The starting design is a 119-residue nanobody that sits against a STAS-like domain-containing protein from Lactobacillaceae, meeting it with all three complementarity-determining regions (CDRs) and part of its framework. All structures here are models, and every effect on binding is computed from them rather than measured.

Target sequence: MKKIELSFDSSLRGLVGFSYGKENFKEQVENQVNSNFDEEIEIIFPDNITRIASSFTQGFFNKLISTYGYYDVIKHVTVKTQSDGLTRRVFKGLE

Starting nanobody: QVQLVESGGGLVQAGGSLRLSCAASGYISSIDEMGWYRQAPGKERELVAGIDIGESITYYADSVKGRFTISRDNAKNTVYLQMNSLKPEDTAVYYCAALVLRGGPTFYWGQGTQVTVSS

The predicted pose of the binder on its target:
């Protein structure tokens, strides 16, 4: 399992923006995911992020979902946030 | 089917202020996010500011942080962009956007409004 720790401005508490989500995936994740998508990955949000809007989540995972399909993405990707509730909300935002 | 109408653009001197407005109509109950994008001649369209409708979480591009403020009038389904301390580099066509996530992400765009900042 590969762990990818995301970095954001320390003053941010919430994430929003489909385009901002896409940008963060491209800048912080894309180079670390092989083209075969055969390695499990854990995406780690820093503890200062307490809210994540569905728009951000869908933008962030947009390339993976469009390339591999929703079910393969949720099978290979886990998300860690500051709480189990926020983590569940991230996955609900992909449905 | 969401329609967006921008207003408030114009010519302003550097250091000045403008307030852009974007009114949404049509099937507005499905909107998840509204935001402002801009496109300068010869450049790609970029996200300037965004707001989540449900939780009112906001985003700002680094180039506008501290100078621009996005806000929303829930009663009128209108978003605003208050632009202070304007610079010539802010010159662009500004587009309002609405995002609907249900059924897959779909963007709706306004016609754009020109903002010109003279030195």

Residues are numbered sequentially along each chain, not by an antibody scheme. The binder's CDR2 lies along the target loop from Gly14 to Gly17 and reaches target Tyr20, Arg51 and Ala53. Its CDR3 gathers around helical Phe18 of the target and extends to the helix bearing Ser54, Ser55 and Gln58. Binder Glu33, in CDR1, hydrogen-bonds to the backbone of target Gly17 and Phe18 and to target Ser55, while framework Tyr37 and Leu47 meet target Ser19. Each step alters the parent, the best design so far, and is compared with it.

The first step, Gly50Leu in CDR2, is predicted to bind better. Glycine only grazes target Val16, whereas leucine rests against both Val16 and Gly17, although binder Leu47 loses its contact with target Ser19. An aliphatic side chain probably fills space beside the nonpolar valine that glycine leaves empty. This variant becomes the parent.

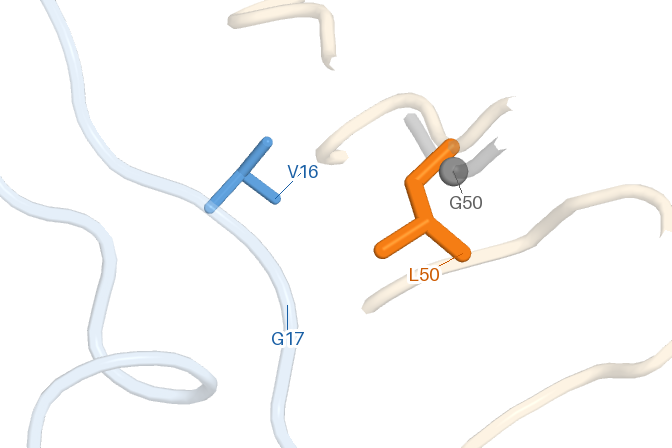
Gly50Leu beside target Val16 and Gly17, with the old side chain in gray, the new in orange and target residues in blue. These views use one predicted model apiece and draw its polar contacts as dashes; a bond that most other predictions lack is treated as absent in the text.

With Ile57Tyr and Tyr59Ser, both in CDR2, predicted affinity is far lower. Tyr57 hydrogen-bonds to target Arg51 but gives up the isoleucine's contacts with Gly14, Leu15 and Ala53, and Ser59 no longer lies against target Tyr20. Binder Leu50 also parts from target Val16, while Leu101 gains target Phe18. The new interactions seem a poor exchange for so much nonpolar contact.

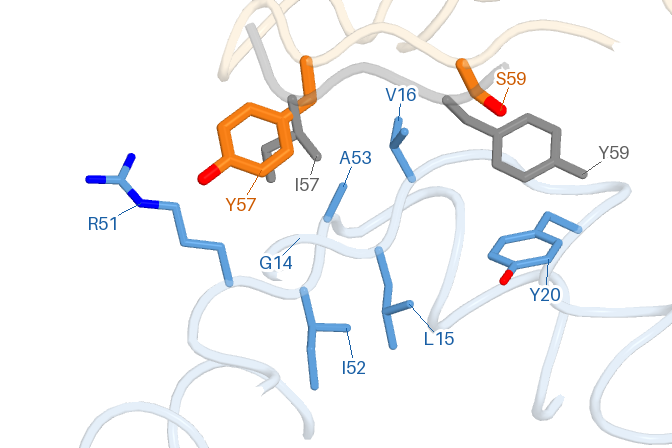
Ile57Tyr and Tyr59Ser with target Gly14 to Val16, Tyr20, Arg51 and Ala53.

Leu99Tyr with Pro105Phe, in CDR3, is computed to be highly unfavorable. Both original residues lie against target Phe18, and the variant cannot be placed reliably on the target. Two added rings may crowd the phenylalanine, but their effects cannot be separated.

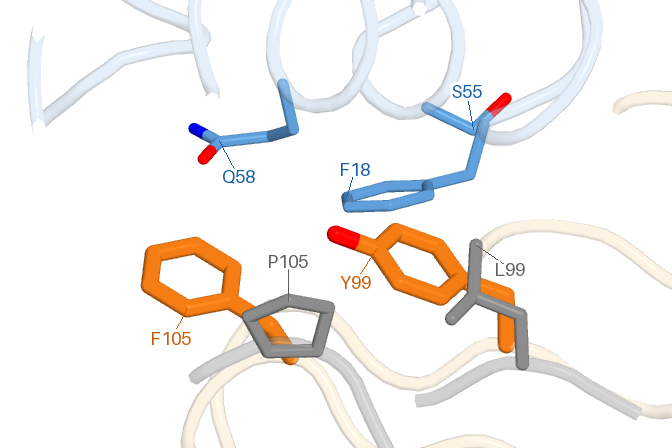
Leu99Tyr and Pro105Phe near target Phe18, Ser55 and Gln58.

Thr58Trp, in CDR2, makes a much poorer predicted binder. The threonine only brushes target Val16, yet with tryptophan the binding orientation becomes uncertain. So marginal a contact does not explain the loss.

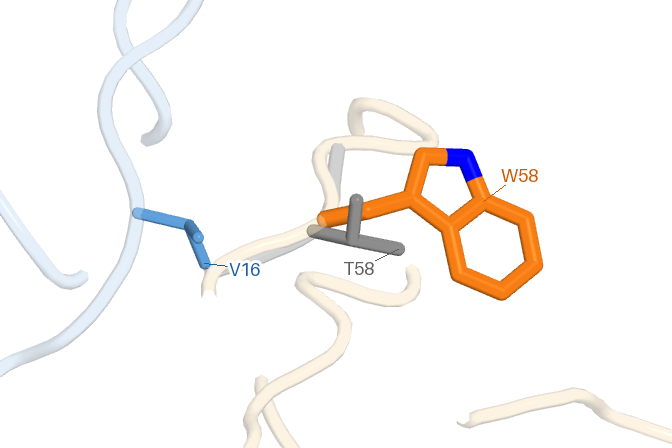
Thr58Trp near target Val16, overlaid on the parent's pose.

Asp52Ile, also in CDR2, is predicted to bind far worse. Aspartate sits against target Val16 and Ala53, neighbors that might seem to suit isoleucine, but no dependable complex emerges. The aspartate's compact shape, or a role in holding the CDR's conformation, may matter more than added hydrophobicity.

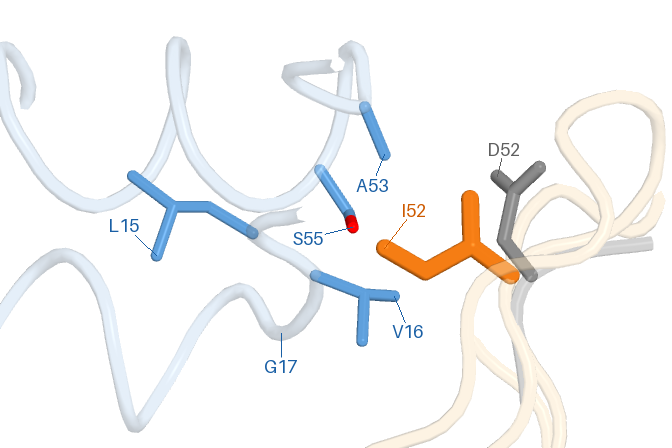
Asp52Ile among target Leu15 to Gly17, Ala53 and Ser55, overlaid on the parent's pose.

Predicted affinity is much lower for Leu50Phe with Leu101Trp. In the parent, Leu50 covers target Val16 and Gly17, and Leu101 of CDR3 lies along target Ser54, Ser55 and Gln58. The variant has no well-defined placement, and either ring could be too bulky for its site.

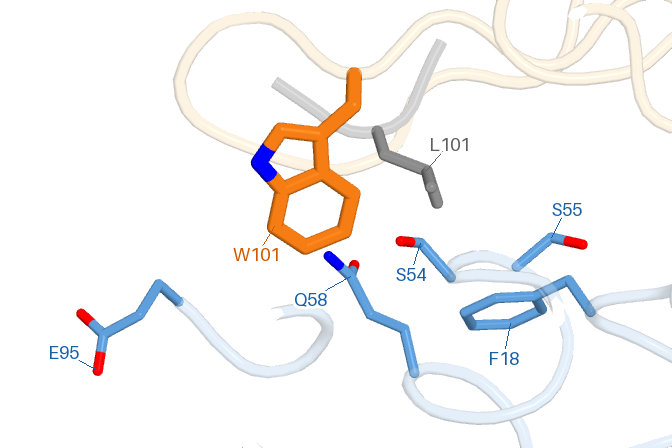
Leu101Trp near target Phe18, Ser54, Ser55 and Gln58, overlaid on the parent's pose.

The CDR2 pair Thr58Gly and Tyr59Trp is computed to be strongly unfavorable. Position 58 still skims target Val16, but Trp59 only grazes Val16 and Tyr20, where tyrosine sat firmly against the latter. Binder Tyr37 loses its hydrogen bond to target Ser19, and Ile57 its contact with target Ala53, suggesting that the disturbance spreads beyond the substituted residues.

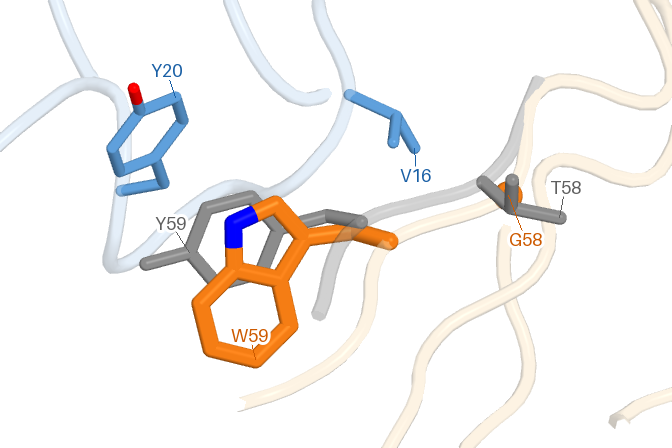
Thr58Gly and Tyr59Trp beside target Val16 and Tyr20.

Leu101Val with Phe107Leu yields a far poorer predicted binder. These substitutions shrink the CDR3 side chains facing the target's Ser54 helix and Phe18, respectively, and the pose becomes unreliable. Both stay hydrophobic, so reach or shape is probably what is lacking.

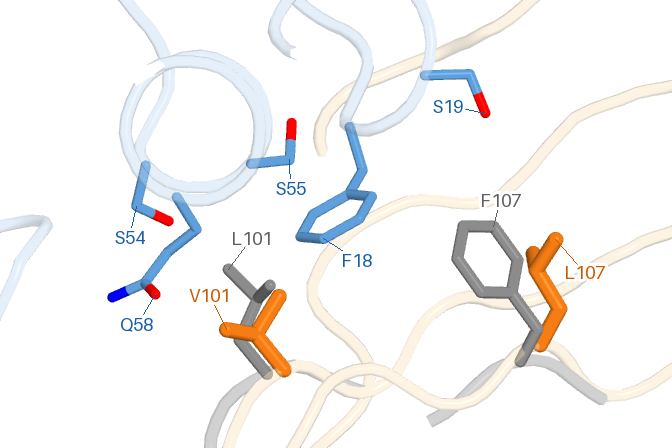
Leu101Val and Phe107Leu near target Phe18, Ser19, Ser54, Ser55 and Gln58.

The step combining Ile57Leu and Pro105Gly is predicted to bind worse. Leu57 keeps target Gly14, Val16 and Arg51 but misses Leu15 and Ala53, Gly105 lacks the proline's contact with target Phe18, and binder Leu50 slips off target Val16. Altered branching in CDR2 or a smaller, more flexible residue in CDR3 could be responsible.

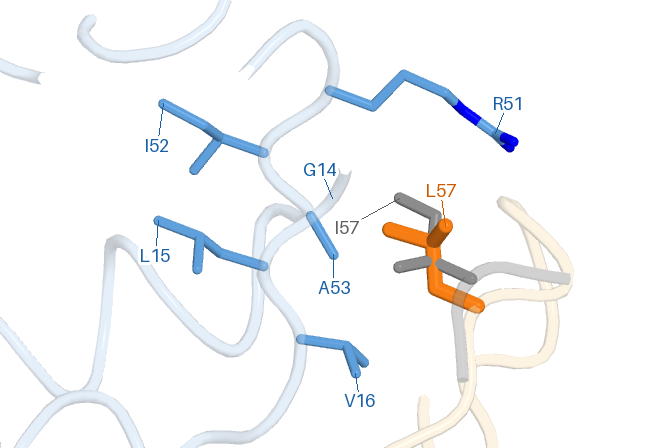
Ile57Leu with target Gly14 to Val16 and Arg51 to Ala53.

For Ile57Pro, predicted affinity is far lower. Isoleucine bridges the target's Gly14 and Arg51 loops, whereas the proline variant finds no convincing position. Proline has less reach and no backbone amide hydrogen, so it may both shed contacts and distort CDR2.

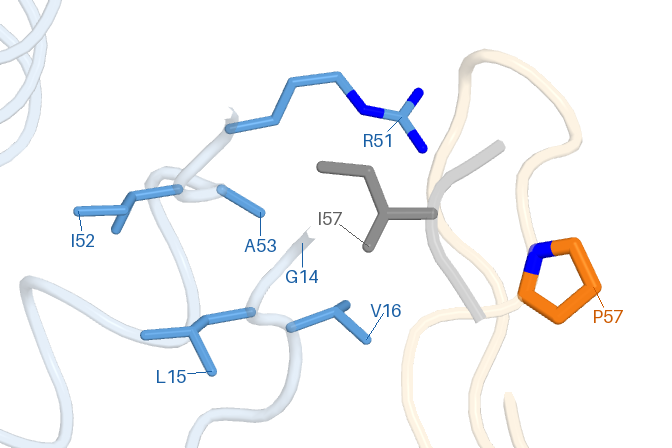
Ile57Pro near target Gly14 to Val16 and Arg51 to Ala53, overlaid on the parent's pose.

Ile57Gln is computed to be unfavorable. Glutamine retains target Gly14 and Val16 and hydrogen-bonds to the Leu15 backbone, but loses the isoleucine's packing against Leu15, Arg51 and Ala53. Binder Leu50 again leaves target Val16. The site apparently values a close nonpolar fit above an extra hydrogen bond.

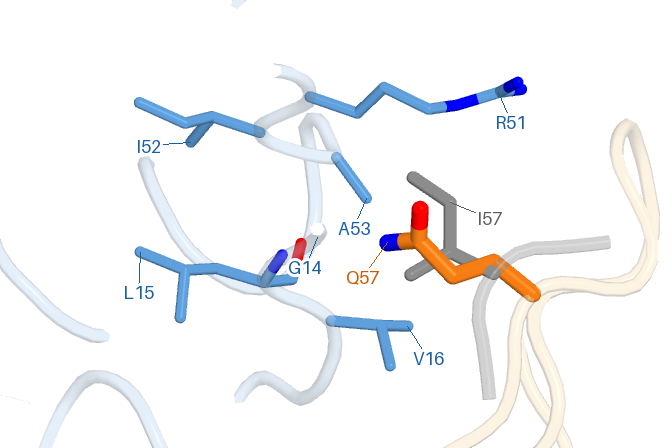
Ile57Gln with target Gly14 to Val16 and Arg51 to Ala53.

Leu99Ile gives a poorer predicted binder. Both isomers lie against target Phe18, so the contacts leave the difference unexplained, though branching nearer the backbone might fit CDR3 less well.

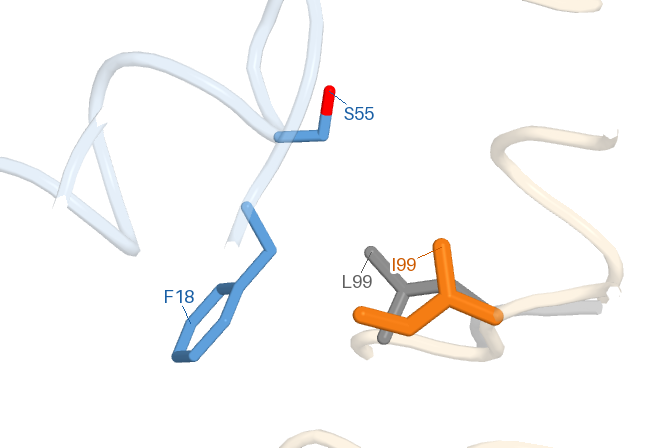
Leu99Ile beside target Phe18 and Ser55.

Leu50Trp is predicted to bind much worse. Tryptophan keeps target Val16 but not Gly17, and binder Glu33 loses both its packing against Gly17 and its hydrogen bonds to the backbone of target Gly17 and Phe18. The large indole probably pushes this polar anchor out of place.

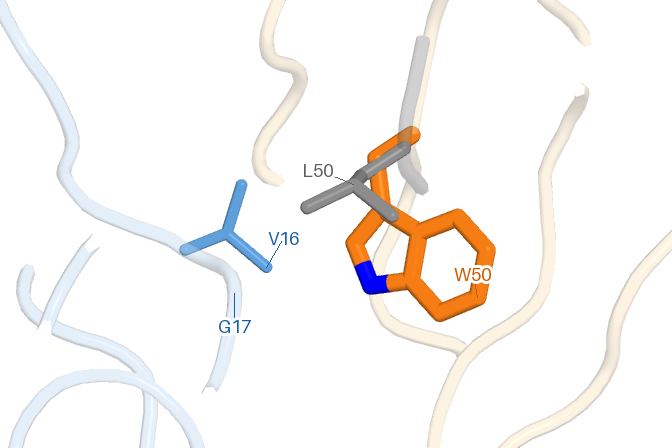
Leu50Trp beside target Val16 and Gly17.

Predicted affinity is lower with Leu50His and Tyr59Trp. The more polar histidine makes only glancing contact with target Val16 and Gly17, while Trp59 here stays against target Tyr20. Binder Leu47 gains target Ser19 and Tyr20, but Ile57 loses target Leu15. A looser hold on the target loop may outweigh the framework's gains.

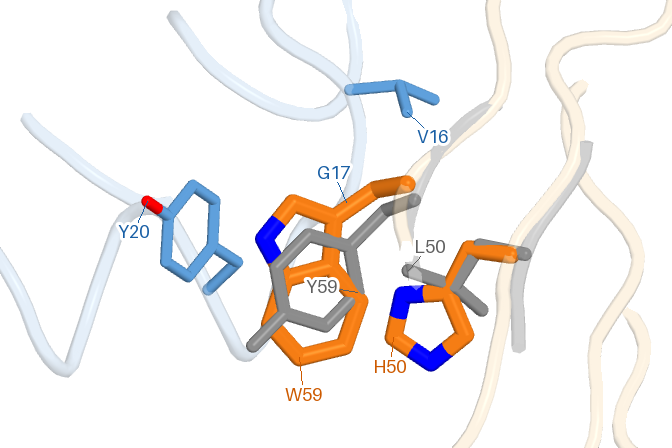
Leu50His and Tyr59Trp with target Val16, Gly17 and Tyr20.

Leu50Lys together with Glu55Asp is computed to be very unfavorable. The parent has leucine against target Val16 and Gly17 and a salt bridge from Glu55, in CDR2, to target Arg89, but the variant's arrangement is uncertain. Burying lysine's charge beside valine could be costly, as could shortening the acidic side chain.

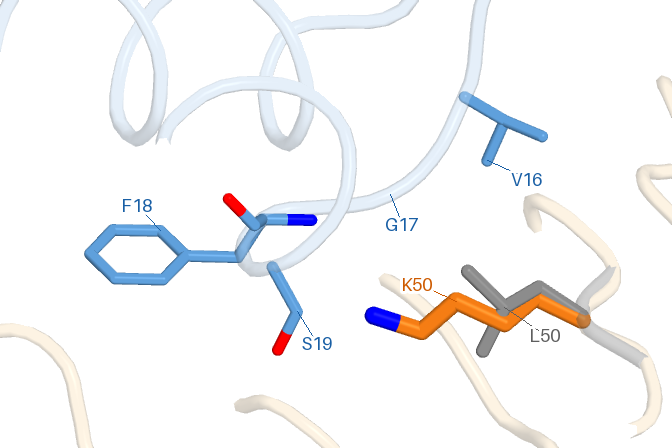
Leu50Lys near target Val16 to Ser19, overlaid on the parent's pose.

On its own, Leu101Tyr makes a far poorer predicted binder. Leucine fits along target Ser54, Ser55 and Gln58, and with tyrosine no trustworthy pose is obtained. Although this helical surface is polar, it seems to accommodate leucine more readily than a rigid, hydroxyl-bearing ring.

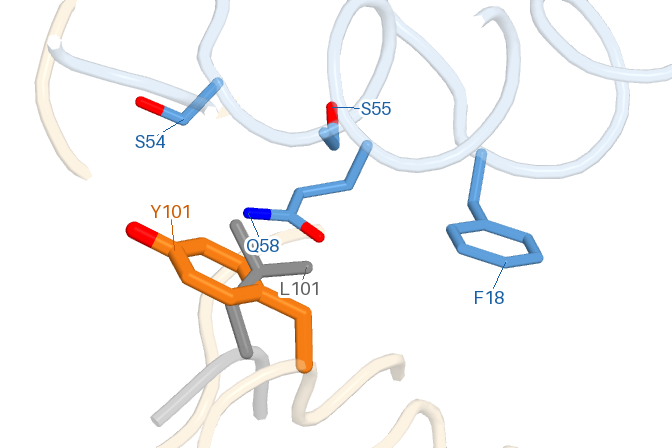
Leu101Tyr near target Phe18, Ser54, Ser55 and Gln58.

Val100Ile, in CDR3, leaves predicted affinity essentially unchanged. Neither side chain makes lasting contact with the target, so the extra carbon presumably has nothing to engage. The parent keeps its valine.

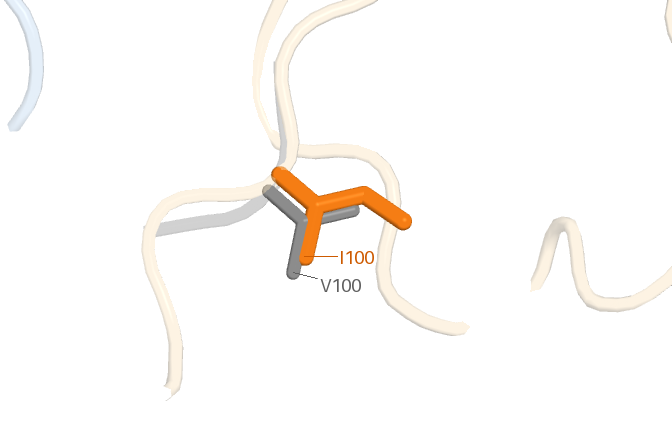
Val100Ile, with no target residue near enough to be drawn.

Leu50Gly with Phe107Tyr is predicted to bind far worse. The parent's leucine meets target Val16 and Gly17 and its phenylalanine meets target Phe18, but the variant has no settled orientation. Since the starting design had a defined pose with Gly50 and otherwise differs only at position 107, the added hydroxyl probably contributes, perhaps by intruding on a nonpolar cluster.

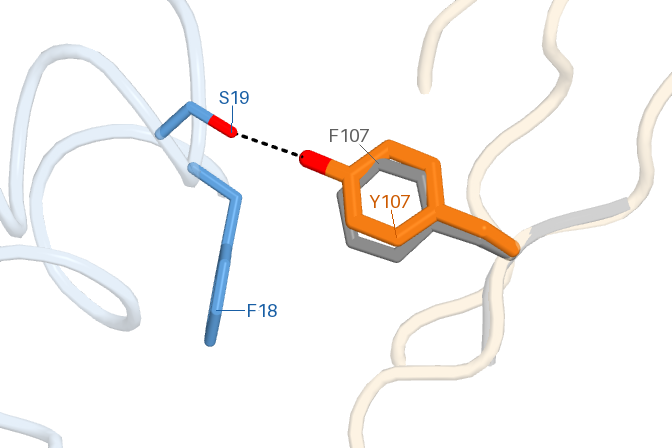
Phe107Tyr near target Phe18 and Ser19.

With Leu50Val and Tyr59Ile, predicted affinity is higher. Val50 keeps target Val16 while releasing Gly17, and Ile59 preserves the contact with target Tyr20 and adds Leu12 and Val16. Binder Ile57 loses target Ala53. The two branched side chains appear to cover the hydrophobic patch more fully, though neither can be credited alone. Both are carried forward.

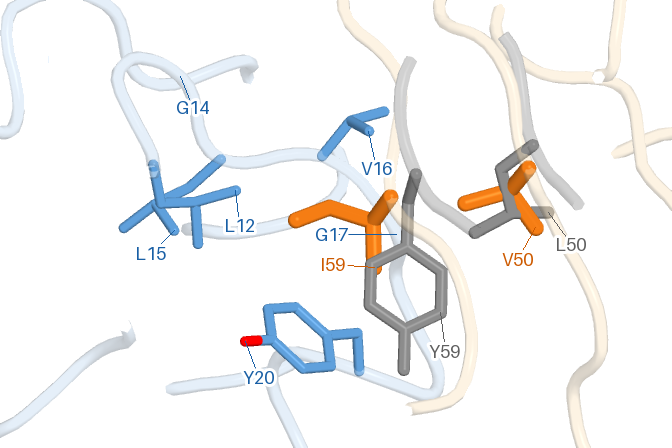
Leu50Val and Tyr59Ile with target Leu12, Gly14 to Gly17 and Tyr20.

This variant is the best overall. It differs from the start by Gly50Val and Tyr59Ile and is predicted to bind far better. Its confidently modelled interface retains the hydrogen bonds of binder Glu33 and Tyr37 and includes salt bridges from binder Glu55 to target Arg89 and from framework Lys65 to target Asp9.

Final nanobody: QVQLVESGGGLVQAGGSLRLSCAASGYISSIDEMGWYRQAPGKERELVAVIDIGESITIYADSVKGRFTISRDNAKNTVYLQMNSLKPEDTAVYYCAALVLRGGPTFYWGQGTQVTVSS

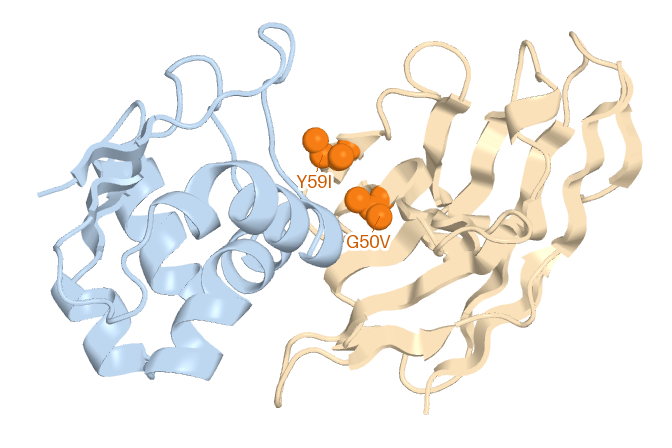
The whole final complex, with the target in pale blue, the binder in pale orange and side chains that differ from the start as orange spheres.

Against this target, the predictions favor close-fitting nonpolar side chains around Val16 and Phe18. At the Val16 loop, the binder is best served by valine or leucine at position 50, isoleucine at 57 and, at least alongside Val50, isoleucine at 59, with Asp52 and Thr58 retained. Around target Phe18 the preferred set is Leu99, Pro105 and Phe107, with Leu101 along the neighboring helix. The favored model also keeps the binder's polar anchors, Glu33 and Tyr37, and the charged partners Glu55 and Lys65. The predictions argue against large rings at positions 50, 58 and 101, proline at 57, and trading that position's nonpolar fit for a hydrogen bond. Even a modest change in shape, as at position 99, can lower predicted affinity.